Mutating a nanobody against ADP-ribosylation factor-like protein 2-binding protein

The target is ADP-ribosylation factor-like protein 2-binding protein from Entelegynae.

Target sequence: MATAEEDIVCISNNDCQFDTVIGYIEDIIIDPSFSKLQHNFMEKHYEKFEECEENKLEYINVFNAYTELIEKHIEASLLKRIPGFSMKEFLKDIANKQTELDGDVFDILVSFTDFISFKEMFLDYKAAKEGRTPDLSINCSKNG

Starting nanobody, numbered sequentially along the chain: EVQLVESGGGLVQAGGSLRLSCVASGIIDDDDNMAWYRQPPGNERDWVATIAPDGTYYADSVKGRFTVSRDNAKNTLYLQMNSLEPEDTATYYCWDYDDLIWGQGTLVTVSS

Folding the sequences together gives this model.
């Protein structure tokens, strides 16, 4: 009978379930399998991204693919510990409690829920692969 | 340029099994991220299963009945579907996260 919202919060003292989920996510993102999944995906797509303010339709397609891939990994891992867990409801809770997160968990969560943060992550990855610092150019629209 | 071609669909009675194949024109290996989706008649395309370097994932509605796998020597992704139900009736699509390409689909019809 549990609803997705109740499964996420599932309690008498609400906030303890939220903190527990965050702790599990910390465990998931520290595991080498997560970073291998993330970097494998970025390695295949980073060349598509250009340092400019214009956001091409192609970037949105990559964002949607990344979001689904990372979300399924995290949700599958959480479901092993929290039957009925809903990533959708959890992400709604994150939006309401955004001031309580920082560090690696925050960086990962915004990378698959906020397109601008996602794009910055890819541009940072691309710059590291190319040995330079990311920079945005007003003129990138000329490429397409 | 990668292309994906699904096959193996057909008409099957409830309780039966089918194995779908998705042949890629390019090379696939254990580092590739691929998935099966399905689109029931008149409905949105729904996620079914994903295979990635870290393992496989399944939608709740198919968990325990469907198995996704791949044969890298044949550049083929498989979906083994067991204990089929009429609700599994759909066009099944192969998806490649790495090339962002869909296959053309293969129709599965499960009769009661």
């Amino acid at each position: 009978m549990a609803t997705a919202e109740e499964d996420i919060v599932c309690i008498s003292n609400n906030d303890c379930q939220f903190d527990t989920v965050i702790g599990y996510i910390e465990d998931i993102i520290i595991d080498p399998s997560f970073s291998k999944l993330q970097h494998n995906f970025m390695e295949k797509h980073y060349e598509k991204f250009e340092e400019c303010e214009e956001n091409k339709l192609e970037y949105i397609n990559v964002f949607n693919a990344y979001t689904e891939l990372i979300e399924k990994h995290i949700e599958a891992s959480l479901l092993k510990r929290i039957p009925g867990f809903s990533m959708k409801e959890f992400l709604k809770d994150i939006a309401n409690k955004q001031t309580e997160l920082d560090g690696d968990v925050f960086d990962i969560l915004v990378s698959f829920t906020d397109f601008i943060s996602f794009k910055e992550m890819f541009l940072d990855y691309k710059a590291a692969k190319e040995g330079r610092t990311p920079d945005l150019s007003i003129n990138c629209s000329k490429n397409g | 340029e990668v292309q994906l071609v699904e096959s193996g669909g057909g008409l099957v009675q409830a309780g039966g099994s089918l194995r779908l194949s998705c042949v890629a024109s390019g090379i696939i290996d254990d580092d590739d991220n691929m998935a099966w989706y399905r689109q029931p008649p008149g409905n949105e395309r729904d996620w079914v299963a994903t295979i990635a370097p870290d393992g496989t994932y399944y939608a709740d509605s198919v968990k325990g009945r469907f198995t996704v796998s791949r044969d890298n020597a044949k550049n083929t992704l498989y979906l083994q579907m067991n204990s089929l139900e009429p609700e599994d009736t759909a066009t099944y699509y192969c998806w490649d996260y790495d090339d962002l390409i869909w296959g053309q689909g293969t129709l599965v019809t499960v009769s009661s």

Nothing here is measured in an assay: all structures and effects on binding are a model's predictions.

Q: How does the starting binder respond to Y97T with L100I, both in CDR3?

A: The variant scores far below the start. Binder Y97 originally lies against target A65, E68 and L69, and binder L100 against target H45, N61 and V62. The mutant cannot be placed reliably. Threonine may be too small and polar for its patch, but the two effects cannot be separated.

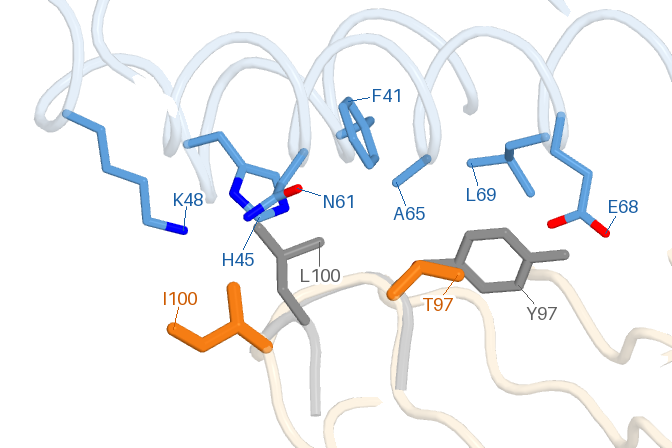
Y97T and L100I overlaid on the earlier pose, with old side chains gray, new ones orange and target F41, H45, A65 and L69 among the blue residues. Here and below, any dashes link polar atoms that lie close in one sampled model; some don't hold up in repeat predictions, and the text doesn't count them.

Q: What comes of pairing P53A in CDR2 with Y97R?

A: Predicted binding is much weaker, with no dependable pose. Binder P53 only grazes target L37 and N40. Suspicion therefore falls on the charge arginine brings near nonpolar target A65 and L69, though neither mutation is isolated.

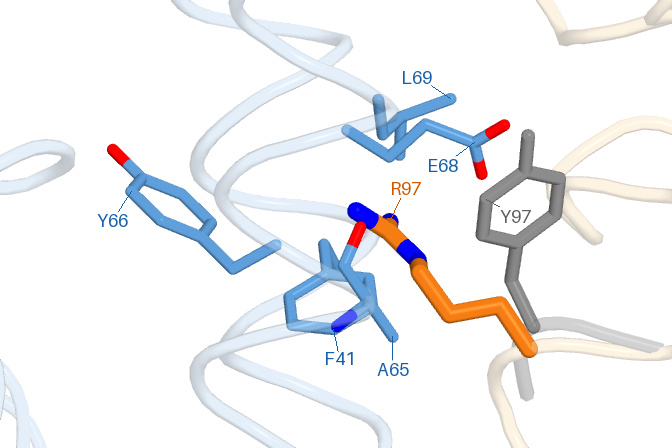
Y97R overlaid on the earlier pose, near target F41, A65, E68 and L69.

Q: How does Y97H fare alone?

A: It is predicted to be highly damaging, and the binding geometry becomes uncertain. Histidine keeps a ring but is smaller and more polar, so it probably covers target A65 and L69 poorly.

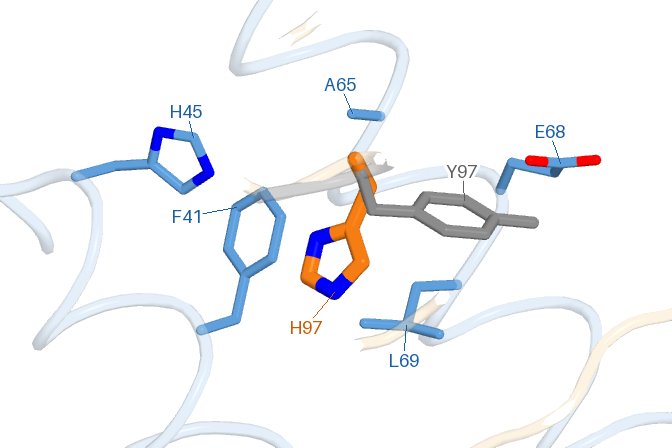
Y97H overlaid on the earlier pose, beside target H45, A65, E68 and L69.

Q: What happens with D32S in CDR1 and D98R in CDR3?

A: The pair is far inferior by the score, so the start remains the running best. Both binder aspartates form salt bridges with target K44. The variant has no trustworthy pose, plausibly because it removes both acids and sets a positive charge near that lysine.

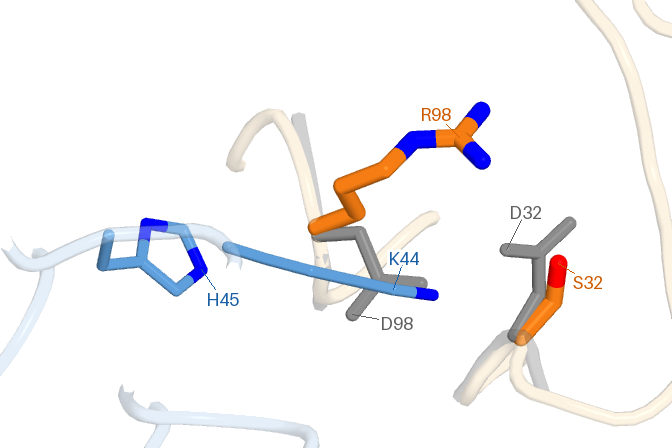
D32S and D98R overlaid on the earlier pose, by target K44 and H45.

Q: What if Y57I in CDR2 is combined with Y97I?

A: Predicted binding is much stronger, and this becomes the running best. Binder I57 rests on target K72 and A76, giving up the tyrosine's contacts with target H73. Binder I97 still covers target A65, E68 and L69, without the backbone hydrogen bond to target H45.

The nanobody also shifts. Its T50 gains a hydrogen bond to target E68 and its W95 settles on target A65 and E68, while CDR1 loses polar links to target N40 and K44. Compact hydrophobic side chains may allow a better seat on the helices, but neither mutation can take sole credit.

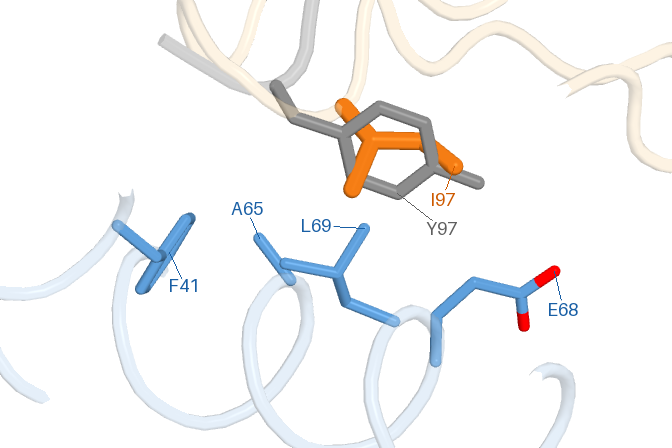
Y97I with target F41, A65, E68 and L69.

Q: On this new background, what does L100Y do?

A: It is computed to be strongly unfavorable. Binder L100 nestles against target F41, H45 and V62, whereas tyrosine lies on target N61 and N64. Binder D54 also loses its hydrogen bond to target H73, and binder W95 its contact with target A65. The ring seems too large for the leucine's niche.

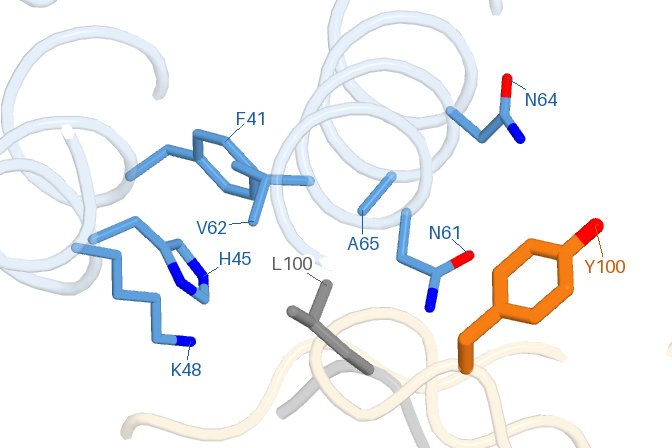
L100Y among target F41, H45, N61, V62 and N64.

Q: What about L100I by itself?

A: The variant scores above the running best and replaces it. Binder I100 keeps target H45 and V62 and trades F41 for N61 and A65. Branching nearer the backbone may fit this surface better. The mutation earlier fares badly alongside Y97T, which points to threonine as the problem there, although the background differs too.

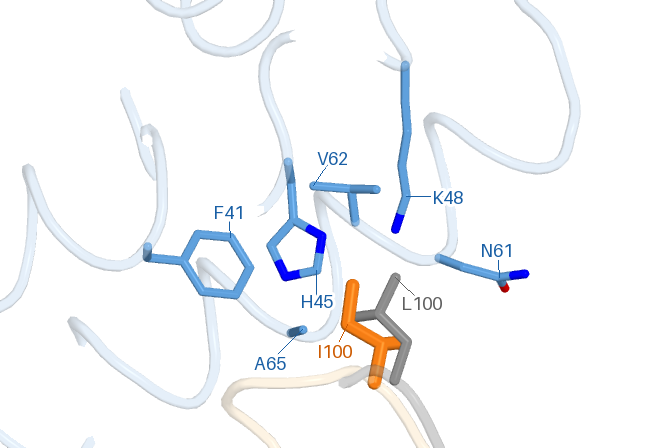
L100I among target F41, H45, N61, V62 and A65.

Q: What is the effect of I57H?

A: Predicted binding is far weaker. Binder I57 lies along target K72, E75 and A76, while the histidine variant has no reliable placement. Alanine and the carbon stems of lysine and glutamate offer a nonpolar surface that likely suits isoleucine better than a polar imidazole.

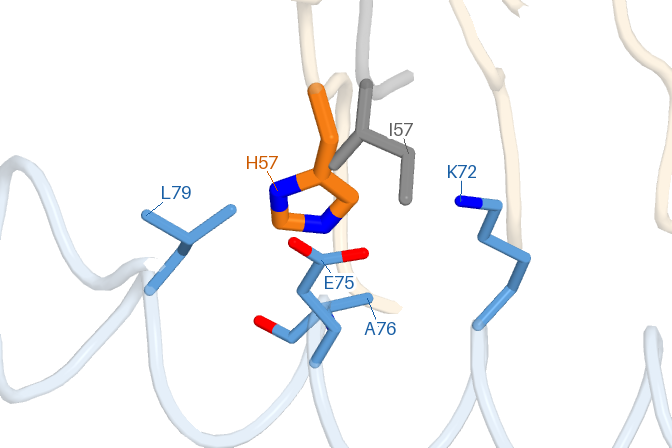
I57H beside target K72, E75, A76 and L79.

Q: How does I97F compare with the running best?

A: It scores far below. Phenylalanine touches the same target A65, E68 and L69, but the pose moves. Its backbone bonds to target H45 and binder D32 pairs with target K44, as in the start, while binder Y37, W47 and T50 lose contacts with target E68. A bulky ring apparently pulls the binder away from that glutamate.

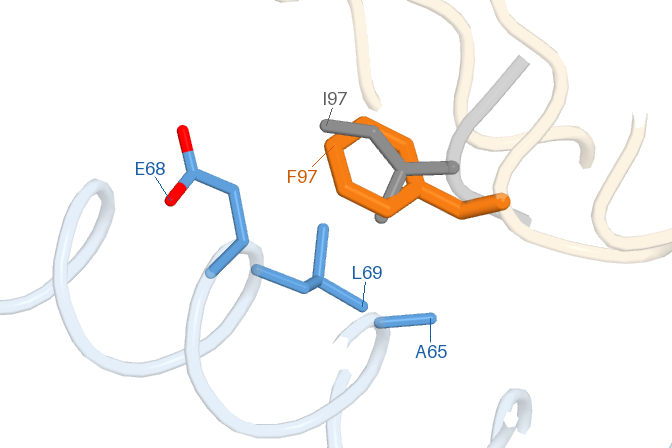
I97F with target A65, E68 and L69.

Q: What follows from N33K in CDR1?

A: The mutation is predicted to be severely damaging. Binder N33 sits against target L69, and with lysine the model finds no convincing arrangement. A long, charged side chain may be hard to accommodate beside that leucine.

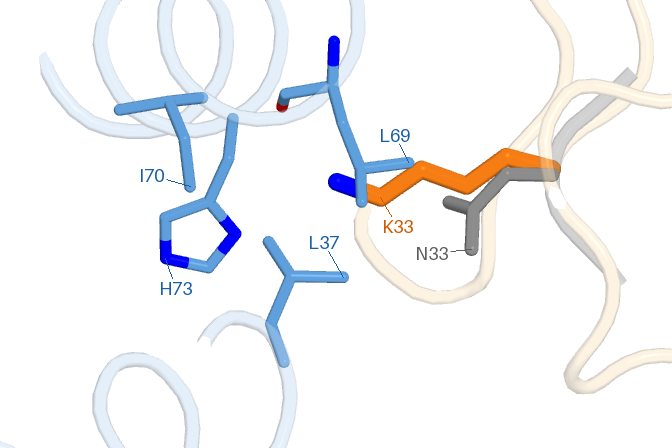
N33K overlaid on the earlier pose, near target L37, L69, I70 and H73.

Q: How does the binder take W95S in CDR3?

A: The result is far inferior by the score. Binder W95 spans target A65 and E68, whereas serine makes no lasting contact. Losing the broad indole surface is the likely cost.

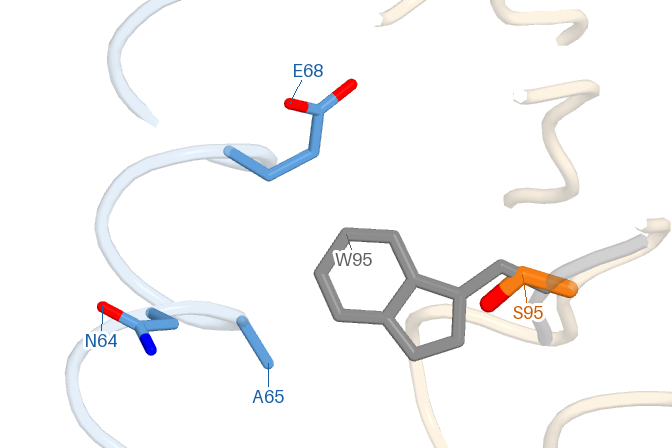
W95S facing target N64, A65 and E68.

Q: What do I57T and I100L do together?

A: They are computed to be very unfavorable. Binder T57 holds target A76 but lets go of K72 and E75, and binder L100 holds target H45 and V62 but lets go of N61 and A65. The earlier comparison at position 100 suggests leucine explains part of the drop, and the shorter threonine may add to it.

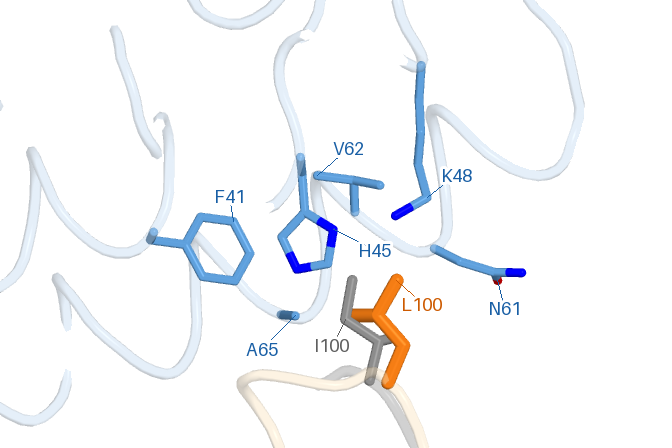
I100L among target H45, N61, V62 and A65.

Q: Where does N33G with D99G, in CDR1 and CDR3, leave the design?

A: It scores far below the running best, with no well-defined pose. The mutations remove the side chains of binder N33, which touches target L69, and binder D99, which forms a salt bridge with target K44. Glycines may also loosen the loops, and each mutation's share is unknown.

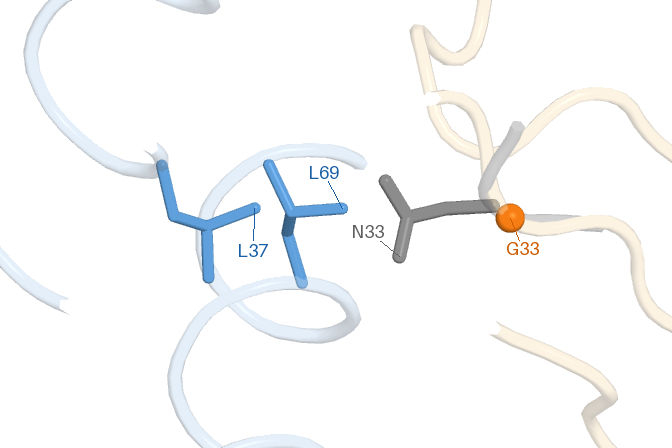
N33G overlaid on the earlier pose, near target L37 and L69.

Q: What does D54A in CDR2 do?

A: It is predicted to be advantageous and joins the running best. Binder D54 hydrogen-bonds to target H73, whereas alanine leans on that histidine and makes a backbone hydrogen bond to target K80. Binder I57 now reaches target L79, although binder I100 loses target N61. A small, uncharged residue may let the loop approach more closely.

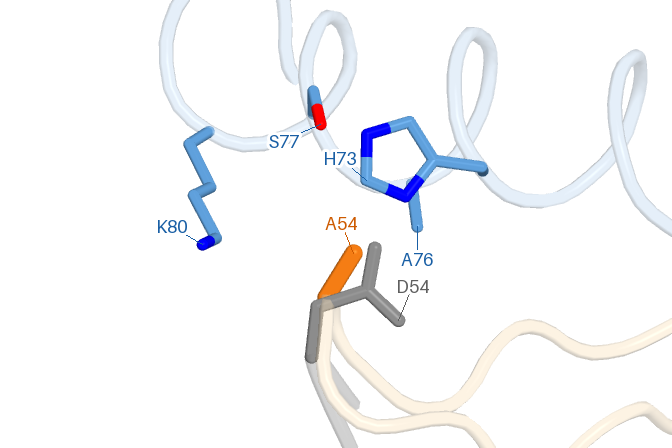
D54A beside target H73, A76, S77 and K80.

Q: How does W95A fare on this background?

A: Predicted binding is much weaker. Alanine keeps none of the tryptophan's hold on target A65 and E68, and binder I57 slips off target L79. Since polar serine and nonpolar alanine both do poorly, size is probably what they lack.

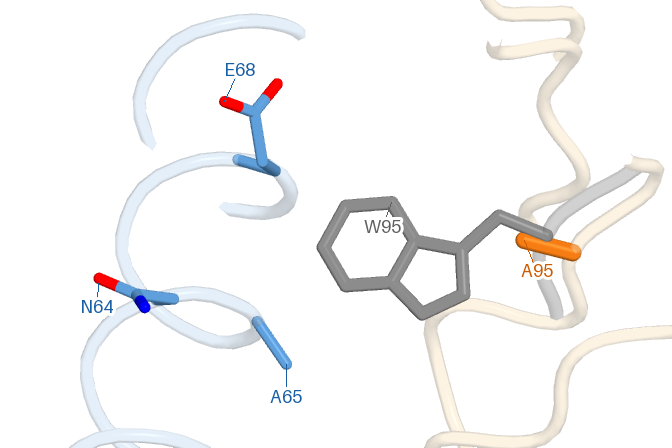
W95A facing target N64, A65 and E68.

The best design overall carries D54A, Y57I, Y97I and L100I, scores far above the start and has a confidently predicted interface.

Final sequence: EVQLVESGGGLVQAGGSLRLSCVASGIIDDDDNMAWYRQPPGNERDWVATIAPAGTIYADSVKGRFTVSRDNAKNTLYLQMNSLEPEDTATYYCWDIDDIIWGQGTLVTVSS

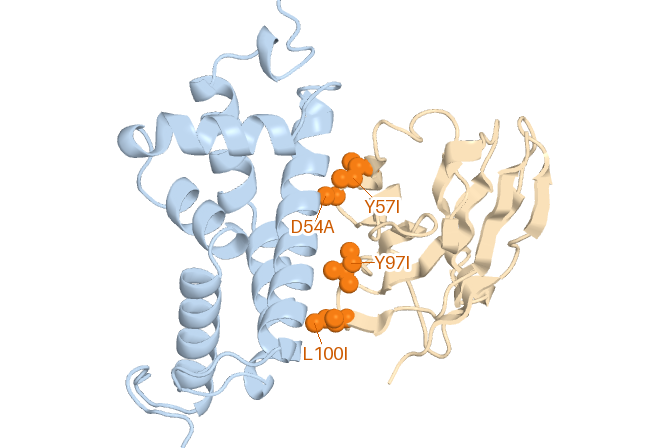
The whole final complex, with the target pale blue, the binder pale orange and side chains that differ from the start as orange spheres.

The predictions favor a binder that lays well-fitted hydrophobic side chains along the target's helices. In CDR3, that means a large W95 on target A65 and E68, a compact I97 on target A65, E68 and L69, and a branched I100 against target F41, H45, V62 and A65. In CDR2, they favor a small A54 by target H73 and K80, and I57 along target K72, E75, A76 and L79.

Around this core, binder Y37 and T50 hydrogen-bond to target E68, binder D99 pairs with target K44, and the backbone of binder D98 bonds to target H45. Binder N33 and W47 rest on target L69 and K72, respectively. Of these supporting positions, only 33 is mutated alone.

The predictions argue against rings at binder position 97, tyrosine at 100, histidine at 57, lysine at 33 and small residues at 95. On the less direct evidence of paired mutations, they also disfavor threonine at 57 or 97, arginine at 97, and removal of the binder's acids near target K44.